Review of a minibinder against a Haladaptatus halobacterial output domain-containing protein

The target is a halobacterial output domain-containing protein from an unclassified Haladaptatus, or possibly one domain of it.

Target sequence: MSQDSDGHGPILNEANHGDGRISETVIDAITEVVEDSSTEIEPLYESIDPDALEDLFDRRPGKDVPTRVEFRHEEFSIAVEENGRVVIYDAR

Starting binder: PPPFRKKLLNLRVIMPGIDPRLTDVIITAILRDPDTVDIVIEEHASLLSEDERDMLRSYAYRLVRN

Co-folded model of the target and the binder:
């Protein structure tokens, strides 16, 4: 393995979307990672339907939500967790 | 008929104990035709617990909102 991840993988950034839109939180978190690197960030809808992402985490009574959803956006892997946490991983 | 939602194919739903590739296949089929939820899940039943099948049905229902 090129990297050991025995519970200590590098997270590039994390945030919590609270009661806001997940897609906005994701883009903000990626923007912070690439702030000084001249990297252009594609809009999130090029990688994932933001409405579908929101629907998966709809917490109405009687609804199950996934523990975690992952998707790739450019060179990142993004995780959205049941507790509202958004995590940006390096996926090079 | 319109194509199924291609953007949903770019996400992977993580559930403990389920291969994300399997989840992708099942969710894609359900988004195409929600009335086939039980058929699609039964086709993969040897790979899914009852709780996992219940969760996939719930996700399908929310993804196919009226």
């Amino acid at each position: 393995m090129s990297q050991d991840s025995d519970g200590h993988g590098p997270i590039l950034n994390e945030a919590n979307h609270g009661d806001g839109r997940i897609s906005e939180t994701v883009i903000d978190a990626i923007t912070e990672v690439v702030e000084d690197s001249s990297t252009e960030i594609e809009p999130l809808y090029e990688s994932i339907d933001p409405d579908a992402l929101e629907d998966l985490f709809d917490r109405r009574p009687g609804k199950d939500v996934p523990t975690r959803v992952e998707f790739r956006h450019e060179e990142f892997s993004i995780a959205v967790e049941e507790n509202g946490r958004v995590v940006i991983y390096d996926a090079r | 008929p319109p194509p199924f939602r291609k953007k949903l194919l770019n996400l992977r739903v993580i559930m403990p104990g389920i291969d994300p590739r399997l989840t992708d296949v099942i969710i894609t089929a359900i988004l195409r035709d929600p009335d086939t939820v039980d058929i699609v899940i039964e086709e993969h039943a040897s790979l899914l617990s009852e709780d996992e099948r219940d969760m996939l049905r719930s996700y399908a229902y929310r993804l196919v909102r009226n």

All structures and effects on binding described here are a model's predictions, presumably sensible but never measured.

The first design puts asparagine in place of the binder's Val13, on its strand, and phenylalanine in place of Tyr59, on its third helix. The pair is predicted to be damaging. Neither this binder nor the starting one docks convincingly, so contacts cannot explain why, and the start remains the incumbent.

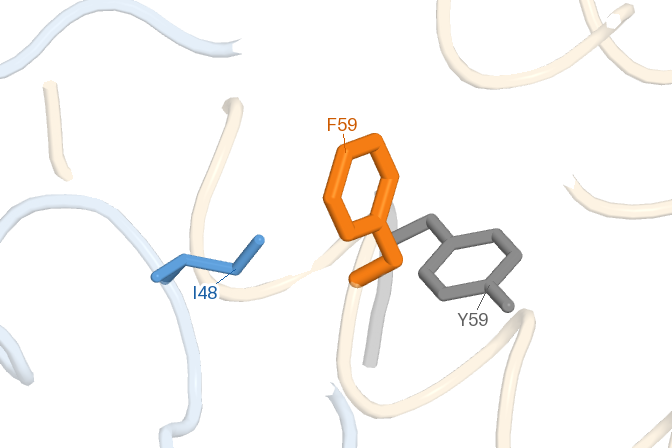
Phenylalanine (new, orange) in place of Tyr59 (old, gray), with target Ile48 in blue and the old binder overlaid on the new pose. Throughout, dashed lines are the polar contacts of just the one model drawn; the text goes by what most predictions agree on, which may be fewer bonds.

With alanine in place of Arg12 and tyrosine in place of Ile14, both on the binder's strand, the modelled interface deteriorates. Alanine generally suits strands poorly, but no reliable pose supports an explanation.

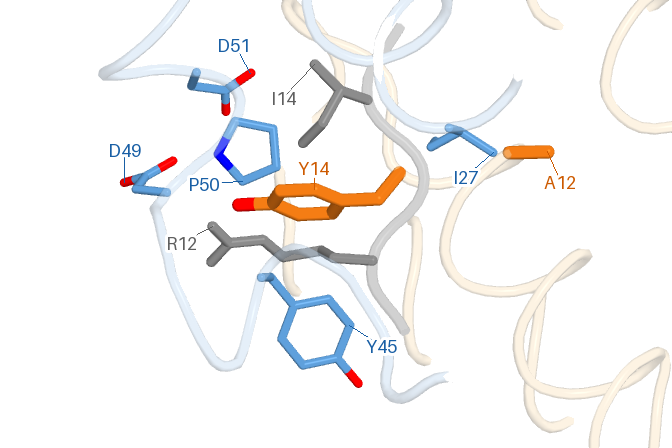
Alanine for Arg12 and tyrosine for Ile14, binders overlaid, with target Ile27, Tyr45, Asp49, Pro50 and Asp51.

Methionine in place of Leu11, in a binder loop, and tyrosine in place of Arg62, on the third helix, are predicted to be tolerated. The loop stays hydrophobic and the helix loses a charge, but docking remains uncertain and neither change is kept.

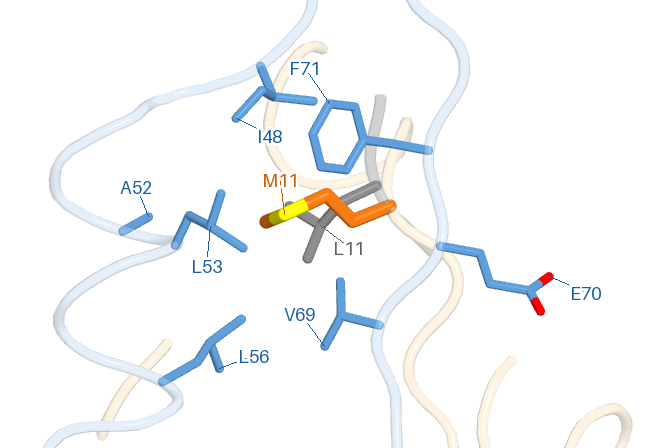
Methionine for Leu11, among target residues including Ile48, Leu53, Leu56 and Phe71.

Tyrosine in place of Met55 and phenylalanine in place of Tyr59, a turn apart on the binder's third helix, leave the prediction about level. Tyr55 hydrogen-bonds to the backbone of target Leu56 and rests on target Pro66, while the binder's Phe59 lies against that same leucine. These plausible contacts bring no advantage over the uncertainly placed incumbent, which stays.

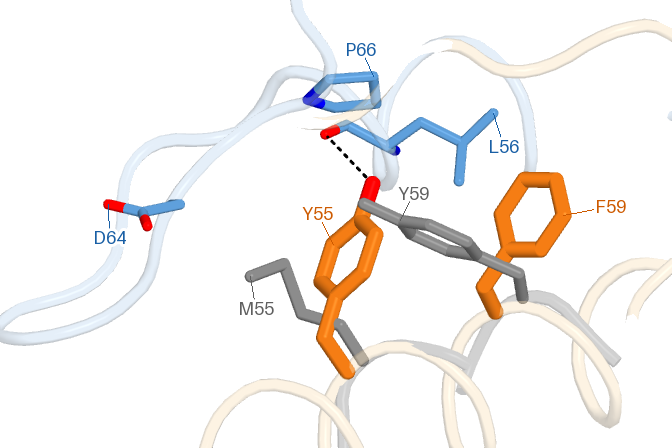
Tyrosine for Met55 and phenylalanine for Tyr59, binders overlaid, with target Leu56, Asp64 and Pro66.

Serine in place of the binder's Arg12, with histidine in place of Arg65 near its C-terminus, is predicted to be damaging. Losing positive charge could matter against this acidic target, though that is inferred from sequence alone.

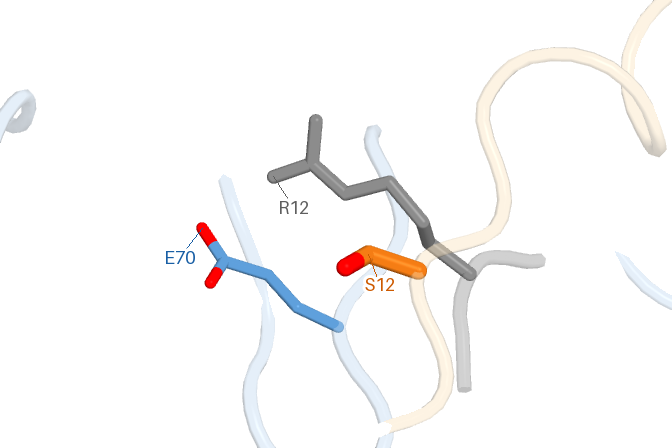
Serine for Arg12, with target Glu70.

When the same binder positions take glutamine in place of Arg12 and glutamate in place of Arg65, the modelled interface again deteriorates. The charge argument could apply here too, but there are no dependable contacts to check it against.

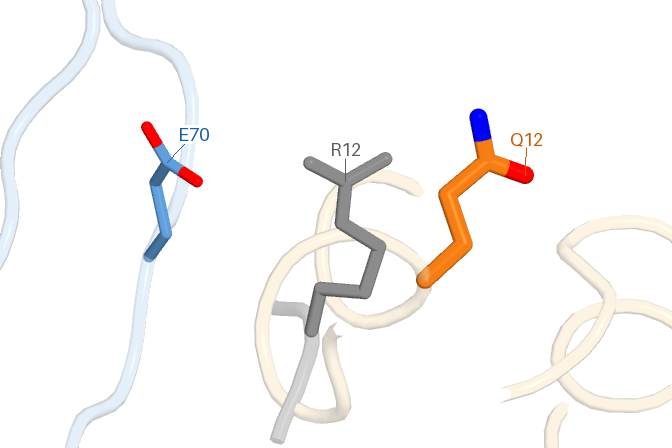
Glutamine for Arg12, with target Glu70.

The next design has alanine in place of Arg12 and glutamate in place of Pro16, in the loop after the binder's strand. The predicted effect is damaging. Docking is unresolved, so a more negative charge and a looser loop are only possible causes.

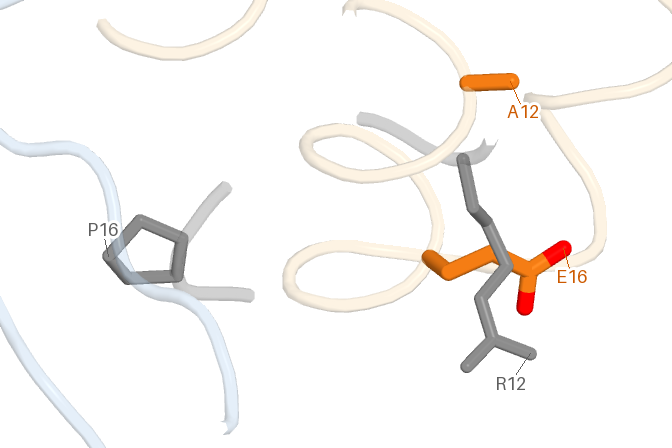
Alanine for Arg12 and glutamate for Pro16, with the binders overlaid.

With aspartate in place of the binder's Val13 and leucine in place of its Tyr59, the modelled interface deteriorates. No trustworthy pose emerges. Both polar replacements for Val13 have fared poorly, suggesting a hydrophobic preference, although each comes with a change at position 59.

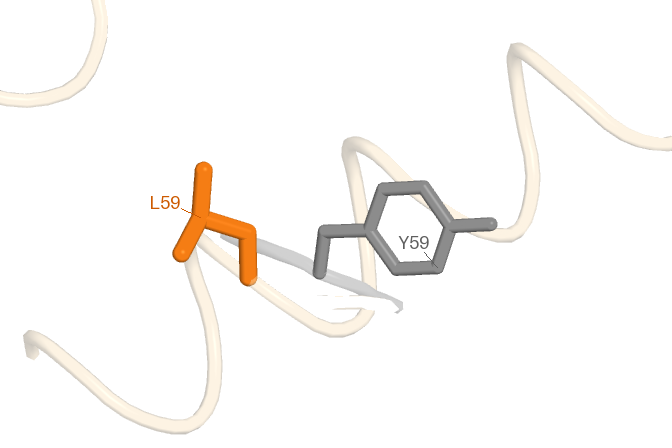
Leucine for Tyr59, with the binders overlaid.

Glutamine in place of Asn10, in a binder loop, and valine in place of Leu63, on the third helix, are predicted to be damaging. Valine is shorter and less suited to helices than leucine, but the uncertain placement leaves the cause open.

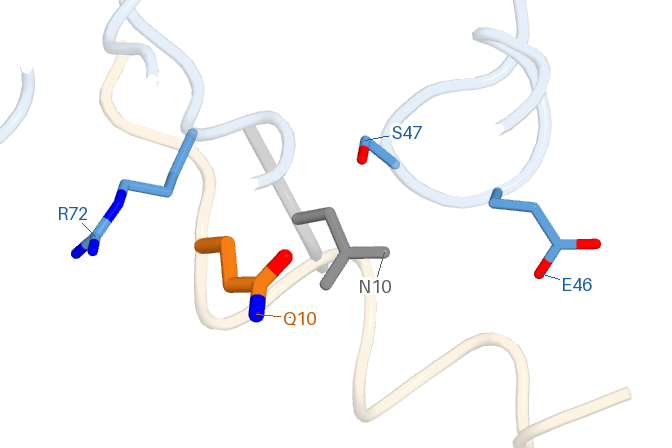
Glutamine for Asn10, with target Glu46, Ser47 and Arg72.

Methionine in place of the binder's Leu11 returns, now with asparagine in place of Arg62, and is predicted to be tolerated. As with the earlier pairing, the binder finds no settled position, and the start remains the incumbent.

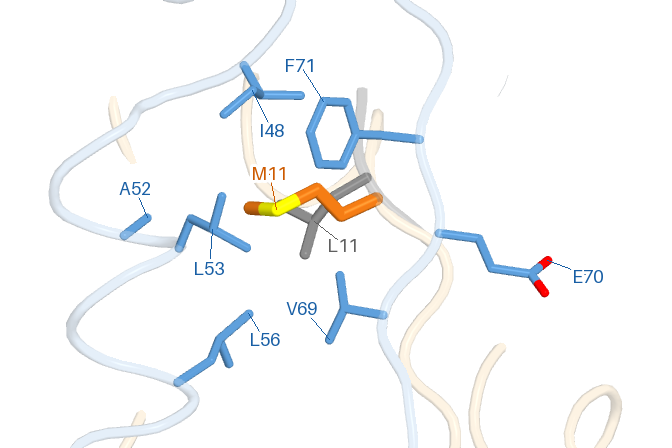
Methionine for Leu11, with target residues including Ala52, Leu56, Val69 and Phe71.

Threonine in place of the binder's Ile14 and arginine in place of its Met55 make little predicted difference and are not kept. Threonine preserves the branched shape that suits strands, which may explain the tolerance, though the pose is still unreliable.

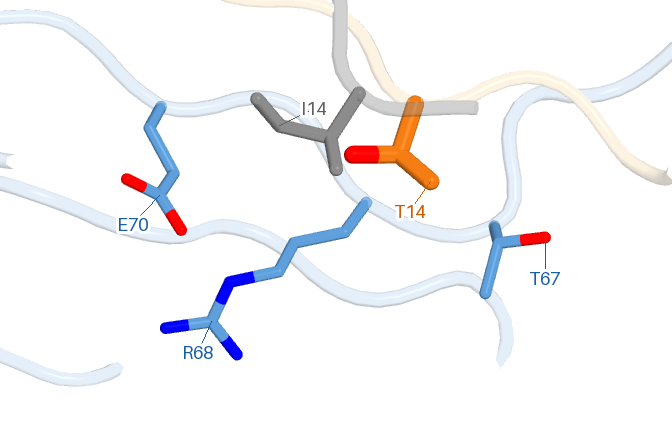
Threonine for Ile14, with target Thr67, Arg68 and Glu70.

Given methionine in place of Ile14 and asparagine in place of Ser58, on the binder's third helix, the modelled interface deteriorates. Methionine gives up that branching, but without credible contacts neither change can be blamed.

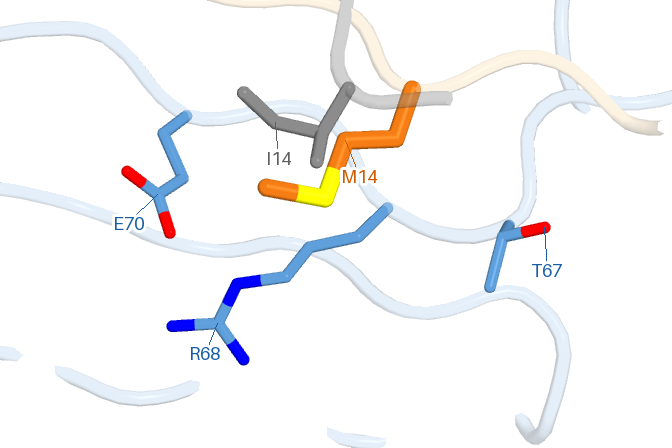
Methionine for Ile14, with target Thr67, Arg68 and Glu70.

Tyrosine in place of Lys7, in a binder loop, together with asparagine in place of Arg12, is predicted to be damaging. Positive charge is lost once more, and the docking is too uncertain to say whether that is the reason.

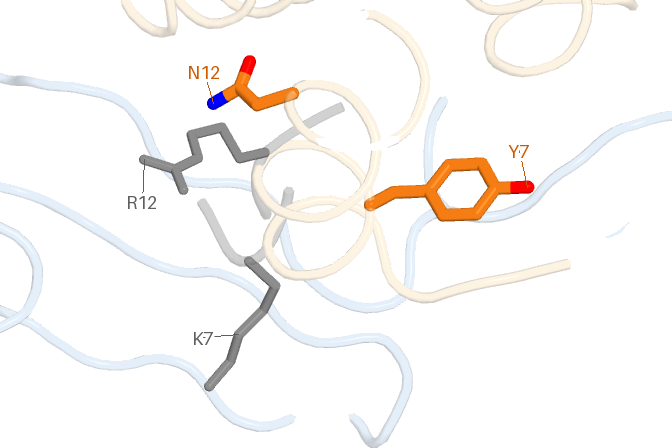
Tyrosine for Lys7 and asparagine for Arg12, with the binders overlaid.

With glycine in place of Ala45, on the binder's second helix, and aspartate in place of Glu52, on its third, the modelled interface improves. Neither new residue touches the target consistently, so the effect may be indirect, perhaps through how the helices sit. This design becomes the incumbent, and both changes carry forward.

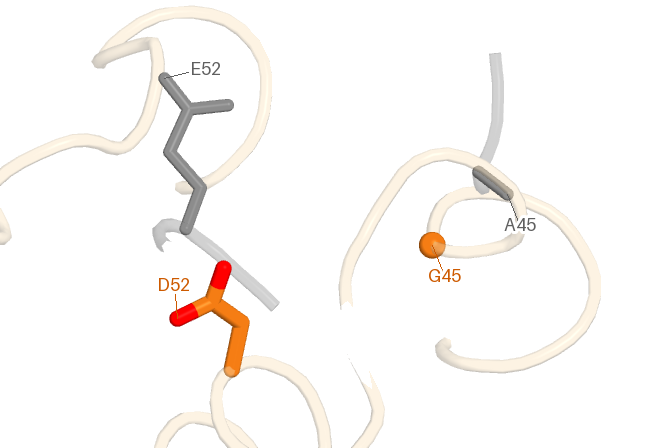
Glycine for Ala45 and aspartate for Glu52.

Isoleucine in place of Tyr59 and methionine in place of Leu63, on the binder's third helix, are predicted to be strongly advantageous. Tyr59 lay against target Leu56, Lys63 and Pro66 and hydrogen-bonded to the backbone of target Asp64, whereas isoleucine touches only Leu56. The binder's Leu63 reached only target Leu56, while methionine spreads across target Ile48, Ala52, Leu53 and Leu56.

The pose shifts as well. Binder Leu9 gains a backbone hydrogen bond with target Arg72, and binder Met55 meets target Val65, while binder Val13 leaves target Pro66. Binder Arg62 escapes the like charge of target Arg60, though binder Asp51 approaches target Asp64. A smaller residue at 59 and a flexible one at 63 plausibly let the helix settle onto the hydrophobic patch, but their contributions cannot be separated. Both enter the new incumbent.

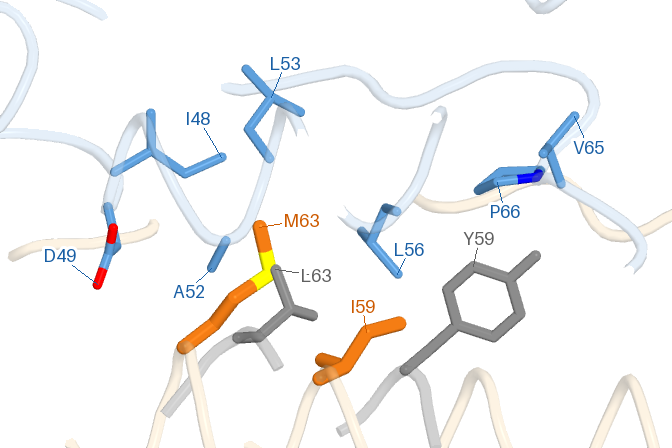
Isoleucine for Tyr59 and methionine for Leu63, with target residues including Ile48, Ala52, Leu53 and Leu56.

With threonine in place of the binder's Arg12 and phenylalanine in place of its Met55, the modelled interface deteriorates sharply. Threonine keeps the backbone pairing with target Glu70. Phenylalanine still touches target Pro66 but trades Val65 for Leu56. Meanwhile binder Ile59 loses target Leu56, binder Met63 loses target Leu53, and binder Leu9 loses its hydrogen bond with target Arg72. The ring may crowd this particular arrangement, although tyrosine here was tolerated in the starting background and losing Arg12 could also contribute.

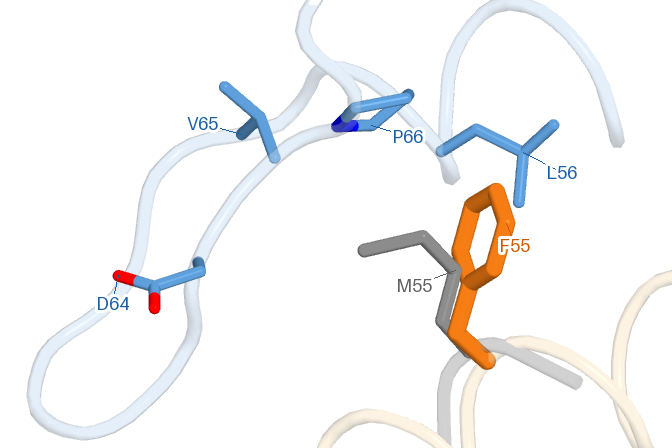
Phenylalanine for Met55, with target Leu56, Asp64, Val65 and Pro66.

Arginine in place of Ile14 and phenylalanine in place of Asp51, on the binder's third helix, are predicted to be damaging. Arginine retains the backbone pairing with target Thr67 and Arg68 and adds a hydrogen bond to Thr67, but no longer packs against it. Phenylalanine lies against target Gly62 and Lys63, shedding both the repulsion and the hydrogen bond with target Asp64. Binder Arg12 gains a salt bridge with target Glu70, and binder Pro16 meets target Thr67, yet the losses apparently outweigh these gains.

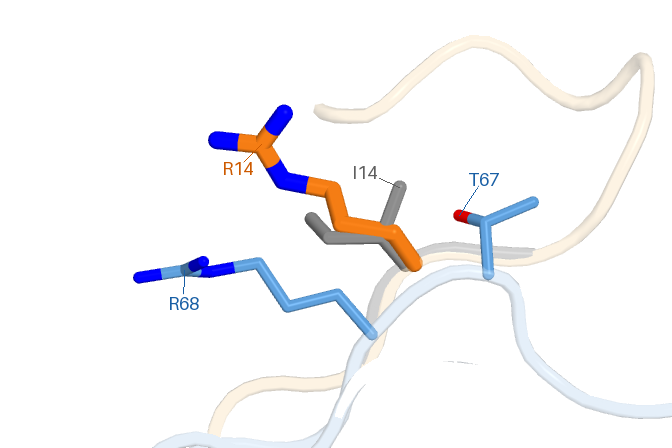
Arginine for Ile14, with target Thr67 and Arg68.

Alanine in place of Leu9, in a binder loop, and leucine in place of Ile59 are predicted to be severely damaging. Leu9 had packed against and hydrogen-bonded with target Arg72, and Ile59 had touched target Leu56; neither replacement holds a lasting contact. The binder shifts, bringing its Asn10 onto target Arg72 and its Met15 onto target Asp64 and Pro66, while its Met55 loses target Val65 and its Met63 loses target Ala52. Either change could be what unseats it.

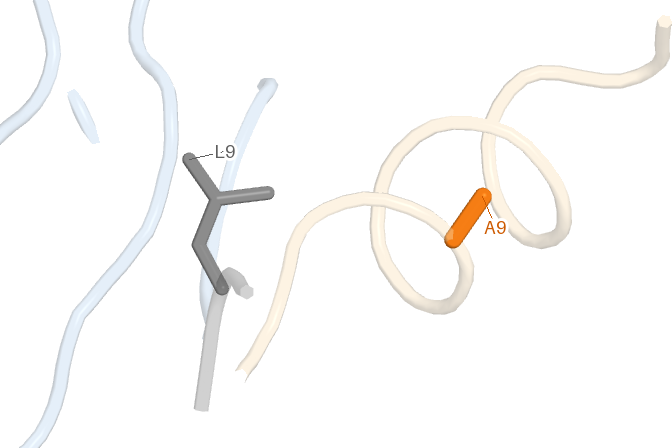
Alanine for Leu9.

The best design overall is the incumbent carrying Gly45, Asp52, Ile59 and Met63, whose interface is confidently modelled and predicted to be far better than the start.

Final binder: PPPFRKKLLNLRVIMPGIDPRLTDVIITAILRDPDTVDIVIEEHGSLLSEDDRDMLRSIAYRMVRN

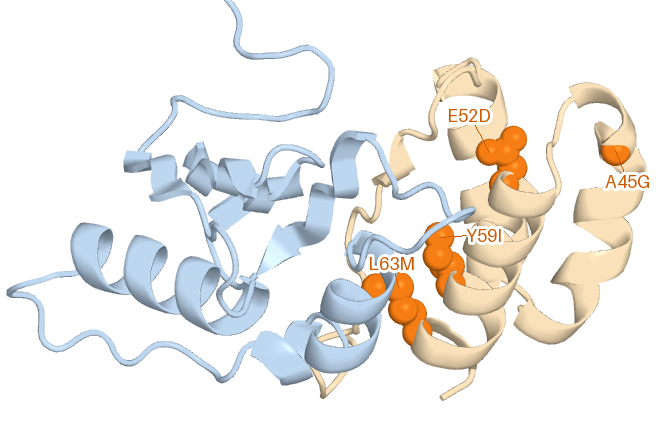
The final complex, with the target pale blue, the binder pale orange and side chains that differ from the start as orange spheres.

The predictions favor a binder that pairs its backbone with the target's strand and covers the neighboring hydrophobic patch with a helix. Binder Leu9, Arg12 and Ile14 pair with target Arg72, Glu70 and Thr67/Arg68, respectively. Hydrophobic side chains at binder positions 8, 9, 13 and 14 add packing against target Ile48 and the strand, while binder Lys7 rests on target Glu46 and Ser47.

On the helix, the favored combination is nonaromatic and hydrophobic: flexible Met63 across target Ile48, Ala52, Leu53 and Leu56, compact Ile59 on target Leu56, and Met55 on target Val65 and Pro66. At the edges, binder Arg62 forms a salt bridge with target Asp55, and binder Asp51 hydrogen-bonds to the backbone of target Asp64. The binder's Gly45 and Asp52 are worth keeping together despite lacking steady contacts.

The predictions discourage replacing the binder's Arg12, making position 13 polar, trimming Leu9, or adding aromatic rings at 51 or 55 in the final pose. Every change was made as one of a pair, so each of these cautions is an inference.